# Side-chain replacements in a minibinder against a DUF4160 domain-containing protein

The target is a DUF4160 domain-containing protein from Hyphomicrobiales.

Target sequence, possibly a single domain: MPTVAVVDGVKIKFYPNDHPPPHFHAEFGEHRASIHIQTLKLLRGRLPENKRRAVVEWASERKDLLTDTFVRAIEKLPLEPLR

Starting binder sequence: MYRLSDIPRSMRTPRQRRIVRRILRALKAGKMEAVVVRLKSGDWNVLAWSIEDGGRNYRILTFKQ

All structures and binding outcomes described here are computed predictions, not measurements.

## Round 1: Leu47→Phe + Ile60→Gln

With Leu47→Phe + Ile60→Gln, the binder is predicted to bind far more loosely than the starting design, which serves as the reference. In the reference, binder Leu47 on strand 2 rests against target Pro20, Phe70, Val71 and Ile74, while Ile60 on strand 3 meets target Ile74 and Glu75. The variant cannot be placed reliably on the target. Crowding by the ring or added polarity beside a hydrophobic patch could be responsible.

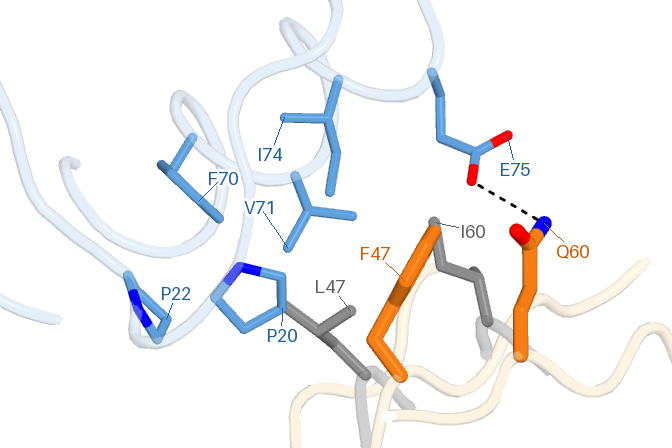
Leu47→Phe + Ile60→Gln, with old side chains in gray, new ones in orange and target residues, including Pro20, Val71 and Ile74, in blue. Here and below, any dashes link polar atoms that lie close in one sampled model; a bond that most other predictions lack is treated as absent in the text.

## Round 2: Arg56→Thr + Tyr58→Arg

For Arg56→Thr + Tyr58→Arg, predicted binding is much lower. Binder Arg56, in a loop, lies against target His19, which threonine only grazes. Tyr58 on strand 3 covers target His19, Pro20 and Ile74, whereas arginine keeps only Pro20. New contacts elsewhere with target Asp68 and Val71 apparently cannot offset the thinner packing around His19.

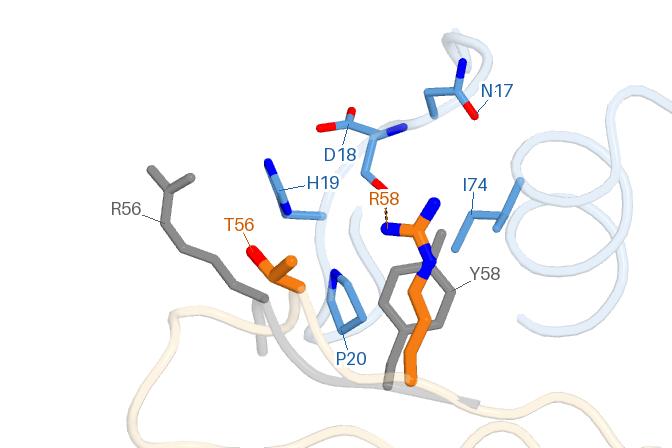
Arg56→Thr + Tyr58→Arg beside target His19, Pro20 and Ile74.

## Round 3: Asn45→Asp

Asn45→Asp is modelled as roughly affinity-neutral, and the reference stays. Binder Asn45 on strand 2 scarcely reaches target Val71 and Glu75. Aspartate brings a like charge close to Glu75 at little apparent cost, perhaps because so short a side chain remains peripheral.

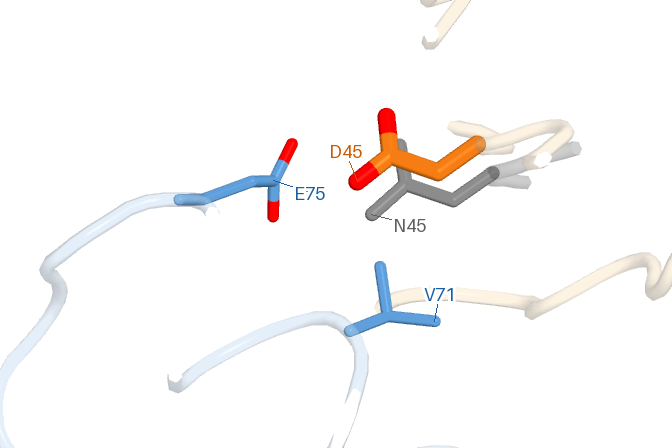
Asn45→Asp near target Val71 and Glu75.

## Round 4: Leu39→Phe + Gly55→Lys

Given Leu39→Phe + Gly55→Lys, the binder is expected to bind about as well as before, and the pair is not kept. Binder Leu39 on strand 1 only brushes target Asp68, while phenylalanine reaches target Arg72 and Leu77. In the binder loop, Lys55 leans on target His19, which glycine hardly touches, but binder Arg56 and Tyr58 lose that histidine. The gains and losses may cancel.

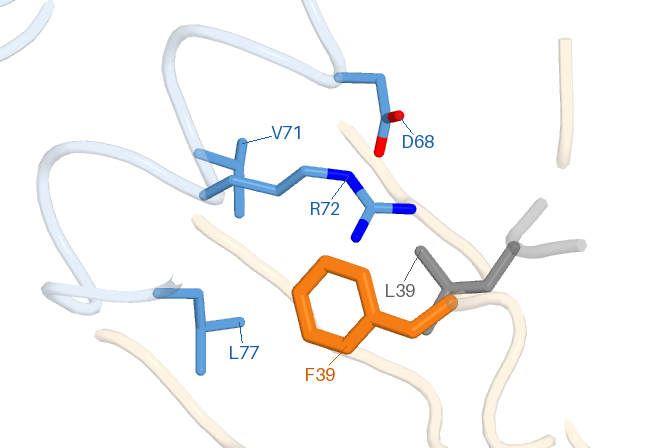
Leu39→Phe with target Asp68, Arg72 and Leu77.

## Round 5: Leu47→Ile + Gly55→Met

The predicted effect of Leu47→Ile + Gly55→Met is to weaken binding. Binder Ile47 keeps target Pro20, Phe70 and Val71 but gives up Ile74. Met55 contacts target His19 and forms a backbone hydrogen bond with it, while binder Arg56 and Tyr58 again lose it. A similar exchange is tolerated in round 4, so this alone does not explain the decline.

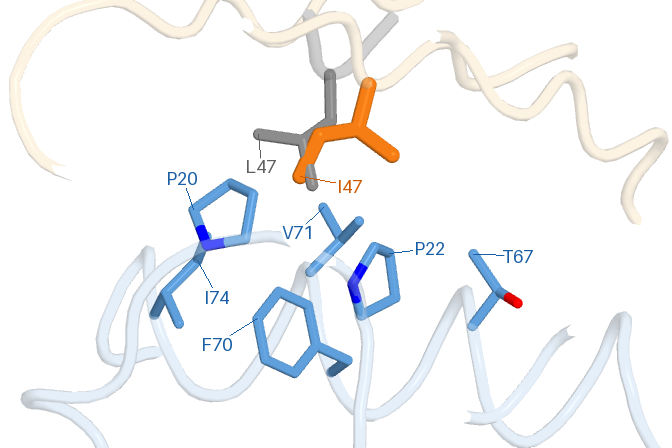
Leu47→Ile among target Pro20, Phe70, Val71 and Ile74.

## Round 6: Leu47→Trp + Gly54→Val

Leu47→Trp + Gly54→Val makes computed binding far weaker. No dependable bound arrangement emerges, so the new contacts are unknown. Tryptophan may be too large for the hydrophobic patch that binder Leu47 occupies. Valine, with less backbone freedom than glycine, may also disturb the backbone hydrogen bond between binder loop residue 54 and target His19.

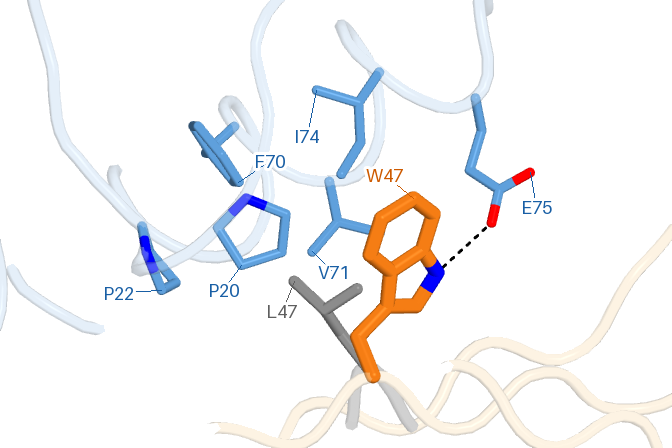
Leu47→Trp with target Pro20, Phe70, Val71 and Ile74.

## Round 7: Val37→Leu + Leu47→Ser

With Val37→Leu + Leu47→Ser, the binder is predicted to hold the target far more loosely. In the reference, binder Val37 on strand 1 touches target Asp68, but the variant's position on the target is uncertain. Small, polar serine probably cannot supply the hydrophobic packing of Leu47, although a cost from Leu37 is not excluded.

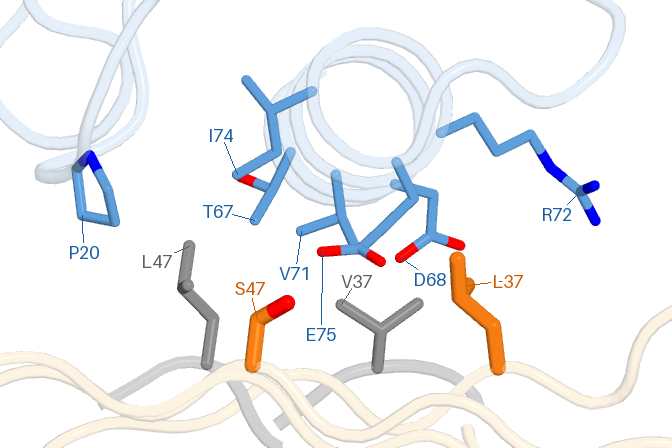
Val37→Leu + Leu47→Ser near target Pro20, Asp68, Val71 and Ile74.

## Round 8: Arg38→Lys + Leu47→Ile

For Arg38→Lys + Leu47→Ile, predicted binding is higher, and this variant replaces the starting design as the reference. Binder position 38 on strand 1 has no persistent target contact with either side chain. Ile47 again retains target Pro20, Phe70 and Val71 without Ile74. Elsewhere, binder Val35 gains target Gln38, Val37 trades target Asp68 for Asp64, and Ile60 gains target Val71.

Leu47→Ile also appears in round 5, with the opposite outcome. The accompanying replacement therefore seems to matter, but the contacts do not clearly show why.

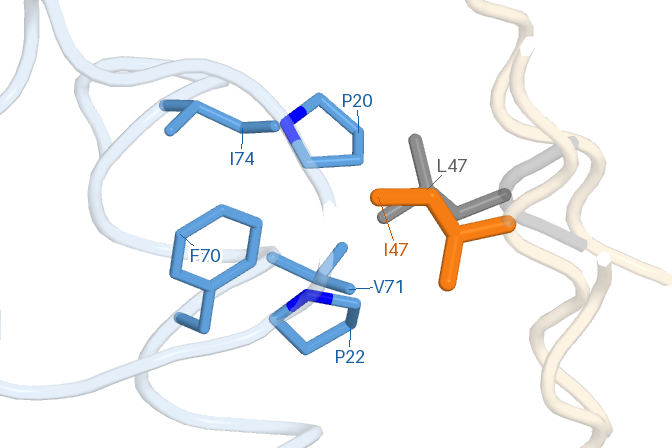
Leu47→Ile beside target Pro20, Pro22, Phe70, Val71 and Ile74.

## Round 9: Arg56→Val + Tyr58→Phe

Arg56→Val + Tyr58→Phe is modelled as affinity-reducing. Both binder positions keep their partners: Val56 meets target His19, and Phe58 meets target His19, Pro20 and Ile74. Farther away, binder Val35 loses target Thr67 and Ile47 loses target Phe70. Removing the charge or the hydroxyl may shift how the binder sits, but the local contacts offer no explanation.

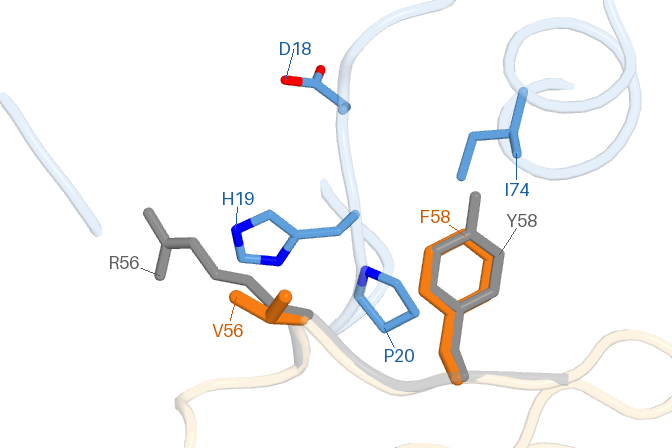
Arg56→Val + Tyr58→Phe with target His19, Pro20 and Ile74.

## Round 10: Val37→Trp

Given Val37→Trp, the binder is expected to bind better, and the replacement is carried forward. In the reference, binder Val37 reaches target Asp64 and Thr67. Tryptophan keeps these, extends along the target helix to Asp68 and Val71, and forms a hydrogen bond with Asp68. Its broad ring and NH donor plausibly suit a surface that mixes nonpolar and acidic groups, outweighing the lost contact between binder Ile47 and target Phe70.

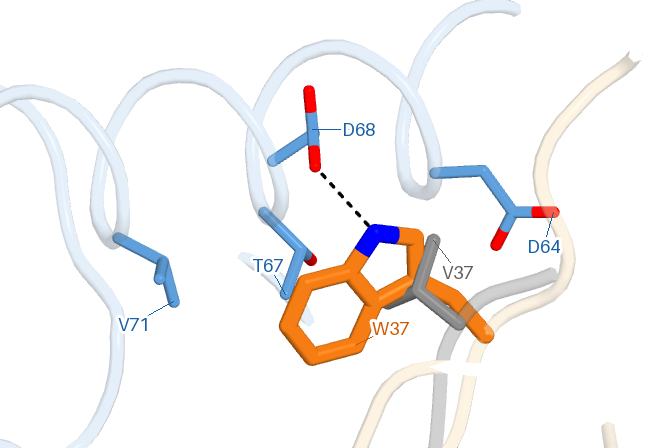
Val37→Trp alongside target Asp64, Thr67, Asp68 and Val71.

## Round 11: Asn45→Arg + Ile60→Val

The predicted effect of Asn45→Arg + Ile60→Val is to strengthen binding, and both enter the reference. Binder Asn45 only skims target Asp68, whereas the longer, positive arginine forms salt bridges with target Asp68 and Glu75. Binder Val60 keeps target Val71 but drops the isoleucine's contacts with Ile74 and Glu75. Charge pairing is the likelier source of the gain, though neither replacement is tested alone.

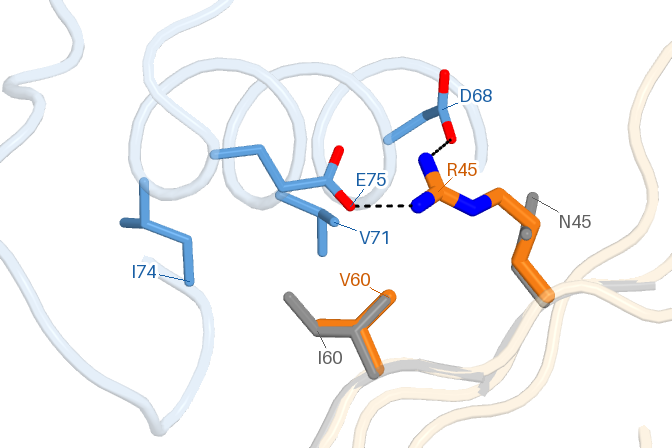
Asn45→Arg + Ile60→Val with target Asp68, Val71, Ile74 and Glu75.

## Round 12: Val35→Met + Leu39→Lys

Val35→Met + Leu39→Lys makes computed binding weaker. On binder strand 1, Met35 preserves the valine's contacts with target Gln38 and Thr67 and adds Pro22. Binder Lys39, like leucine, hardly reaches target Asp68 and forms no salt bridge. These contacts do not account for the decline.

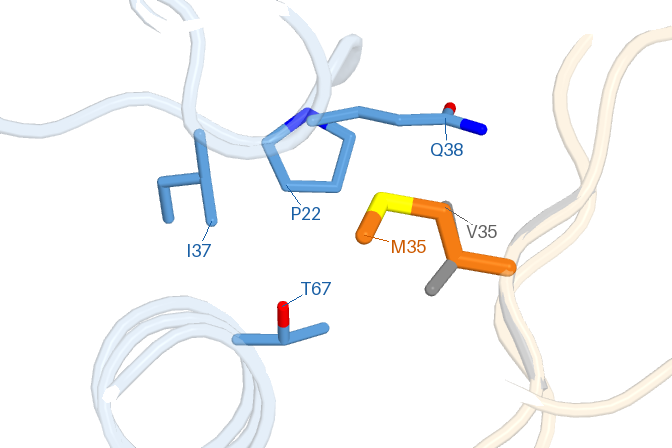
Val35→Met near target Pro22, Gln38 and Thr67.

## Round 13: Trp37→Val

With Trp37→Val, the binder is predicted to bind more loosely. Valine retains target Asp64 and Thr67 but loses the packing against Asp68 and Val71, along with the hydrogen bond. Binder Arg45 also loses its salt bridge to target Glu75 and sits near the like charge of target Arg72. This reversal supports round 10 and suggests that the tryptophan helps position Arg45.

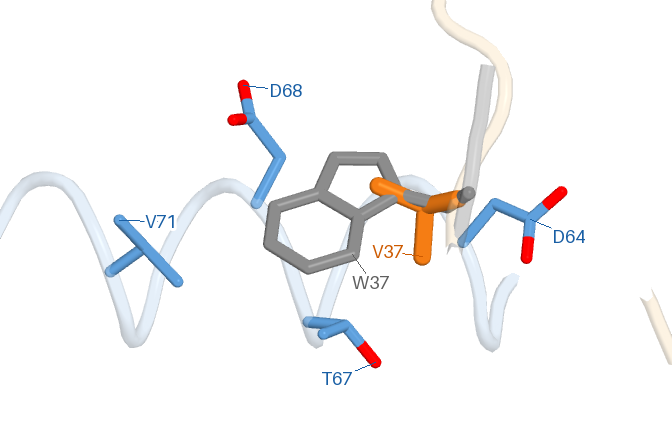
Trp37→Val alongside target Asp64, Thr67, Asp68 and Val71.

## Round 14: Arg45→Lys + Arg56→Lys

For Arg45→Lys + Arg56→Lys, predicted binding is about steady, and the reference keeps its arginines. Binder Lys45 pairs with target Asp68 but no longer with Glu75, and Lys56 still rests on target His19. Binder Leu39 and Val60 pick up target Asp68 and Glu75, respectively. Another long, positive side chain appears adequate at both positions.

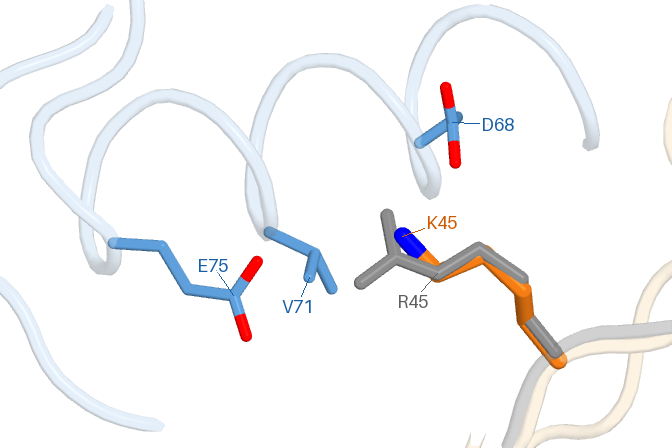
Arg45→Lys with target Asp68, Val71 and Glu75.

## Round 15: Trp37→Gln + Arg45→Lys

Trp37→Gln + Arg45→Lys is modelled as strongly affinity-reducing. Binder Gln37 forms a hydrogen bond with the backbone of target Asp64 and touches Thr67 and Asp68, but loses Val71 and the hydrogen bond to Asp68. Lys45 pairs only with target Glu75. Since Lys45 is tolerated in round 14, the missing tryptophan ring is the more probable cause.

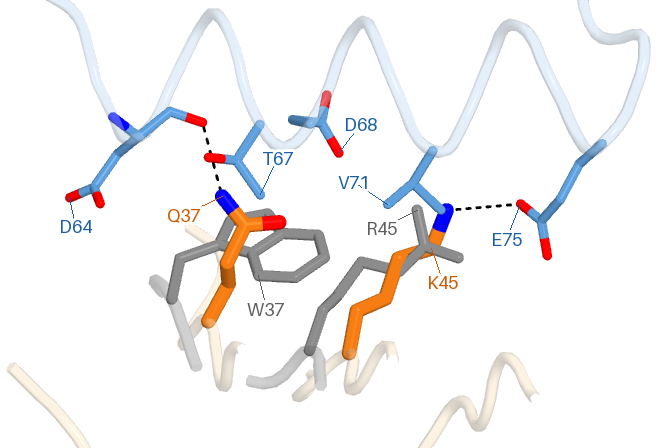
Trp37→Gln + Arg45→Lys near target Asp64, Thr67, Asp68, Val71 and Glu75.

## Round 16: Leu39→Phe + Arg45→Glu

Given Leu39→Phe + Arg45→Glu, the binder is expected to bind far worse. Binder Phe39 makes fuller contact with target Asp68 than leucine does, but Glu45 exchanges the salt bridges for a negative charge beside that aspartate. Binder Trp37 also loses its hydrogen bond. Phe39 is tolerated in round 4, which points to the charge reversal. Unlike the aspartate of round 3, glutamate reaches farther and displaces established salt bridges.

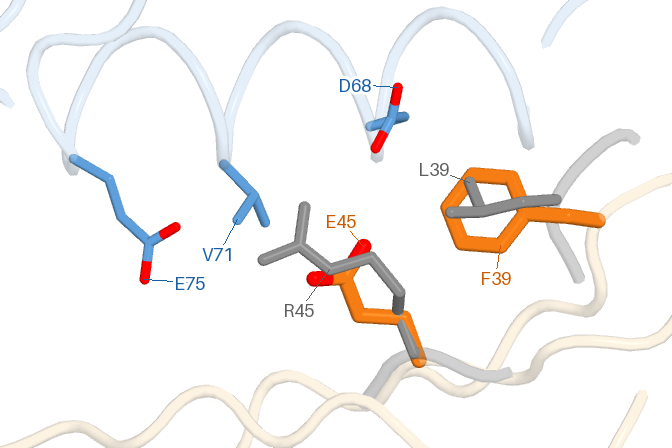
Leu39→Phe + Arg45→Glu with target Asp68, Val71 and Glu75.

## Val37→Trp + Arg38→Lys + Asn45→Arg + Leu47→Ile + Ile60→Val

The best design overall is the reference set in round 11, which combines the replacements of rounds 8, 10 and 11. It is predicted to bind far better than the starting design, and its interface is modelled with confidence.

Final binder sequence: MYRLSDIPRSMRTPRQRRIVRRILRALKAGKMEAVVWKLKSGDWRVIAWSIEDGGRNYRVLTFKQ

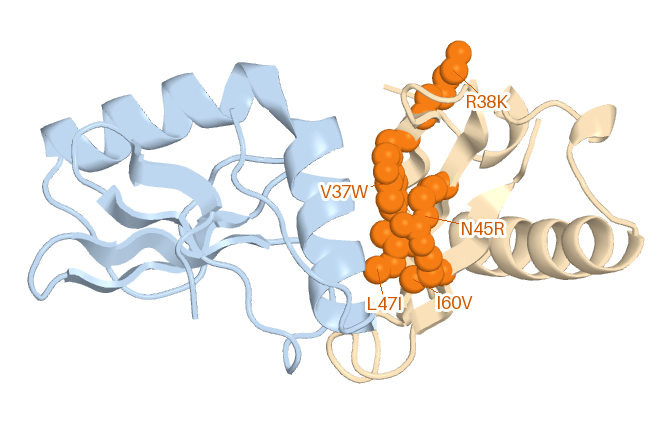
The final complex, with the target in pale blue, the binder in pale orange and side chains that differ from the start as orange spheres.

Along the target helix, the predictions favor tryptophan at binder position 37, where it spans target Asp64 to Val71 and donates a hydrogen bond to Asp68. They also favor a long, positive side chain at binder position 45, facing target Asp68 and Glu75. Modestly sized aliphatic residues complete this face, with binder Val35 against target Gln38 and Thr67, Ile47 against target Pro20 and Val71, and Val60 against target Val71.

At the target loop, the favored design keeps binder Gly54, Arg56 and Tyr58 around target His19, with lysine apparently acceptable at position 56. Binder Trp49 lies on target Pro20, Pro21 and Pro22, although no round tests it.

The predictions disfavor valine or glutamine in place of binder Trp37, and an acid in place of Arg45. Designs with an aromatic residue or serine at position 47, joint replacement of Arg56 and Tyr58, or Met35 with Lys39 also fare worse. Apart from valine at position 37, these cautions rest on paired replacements, so the share of each residue remains an inference.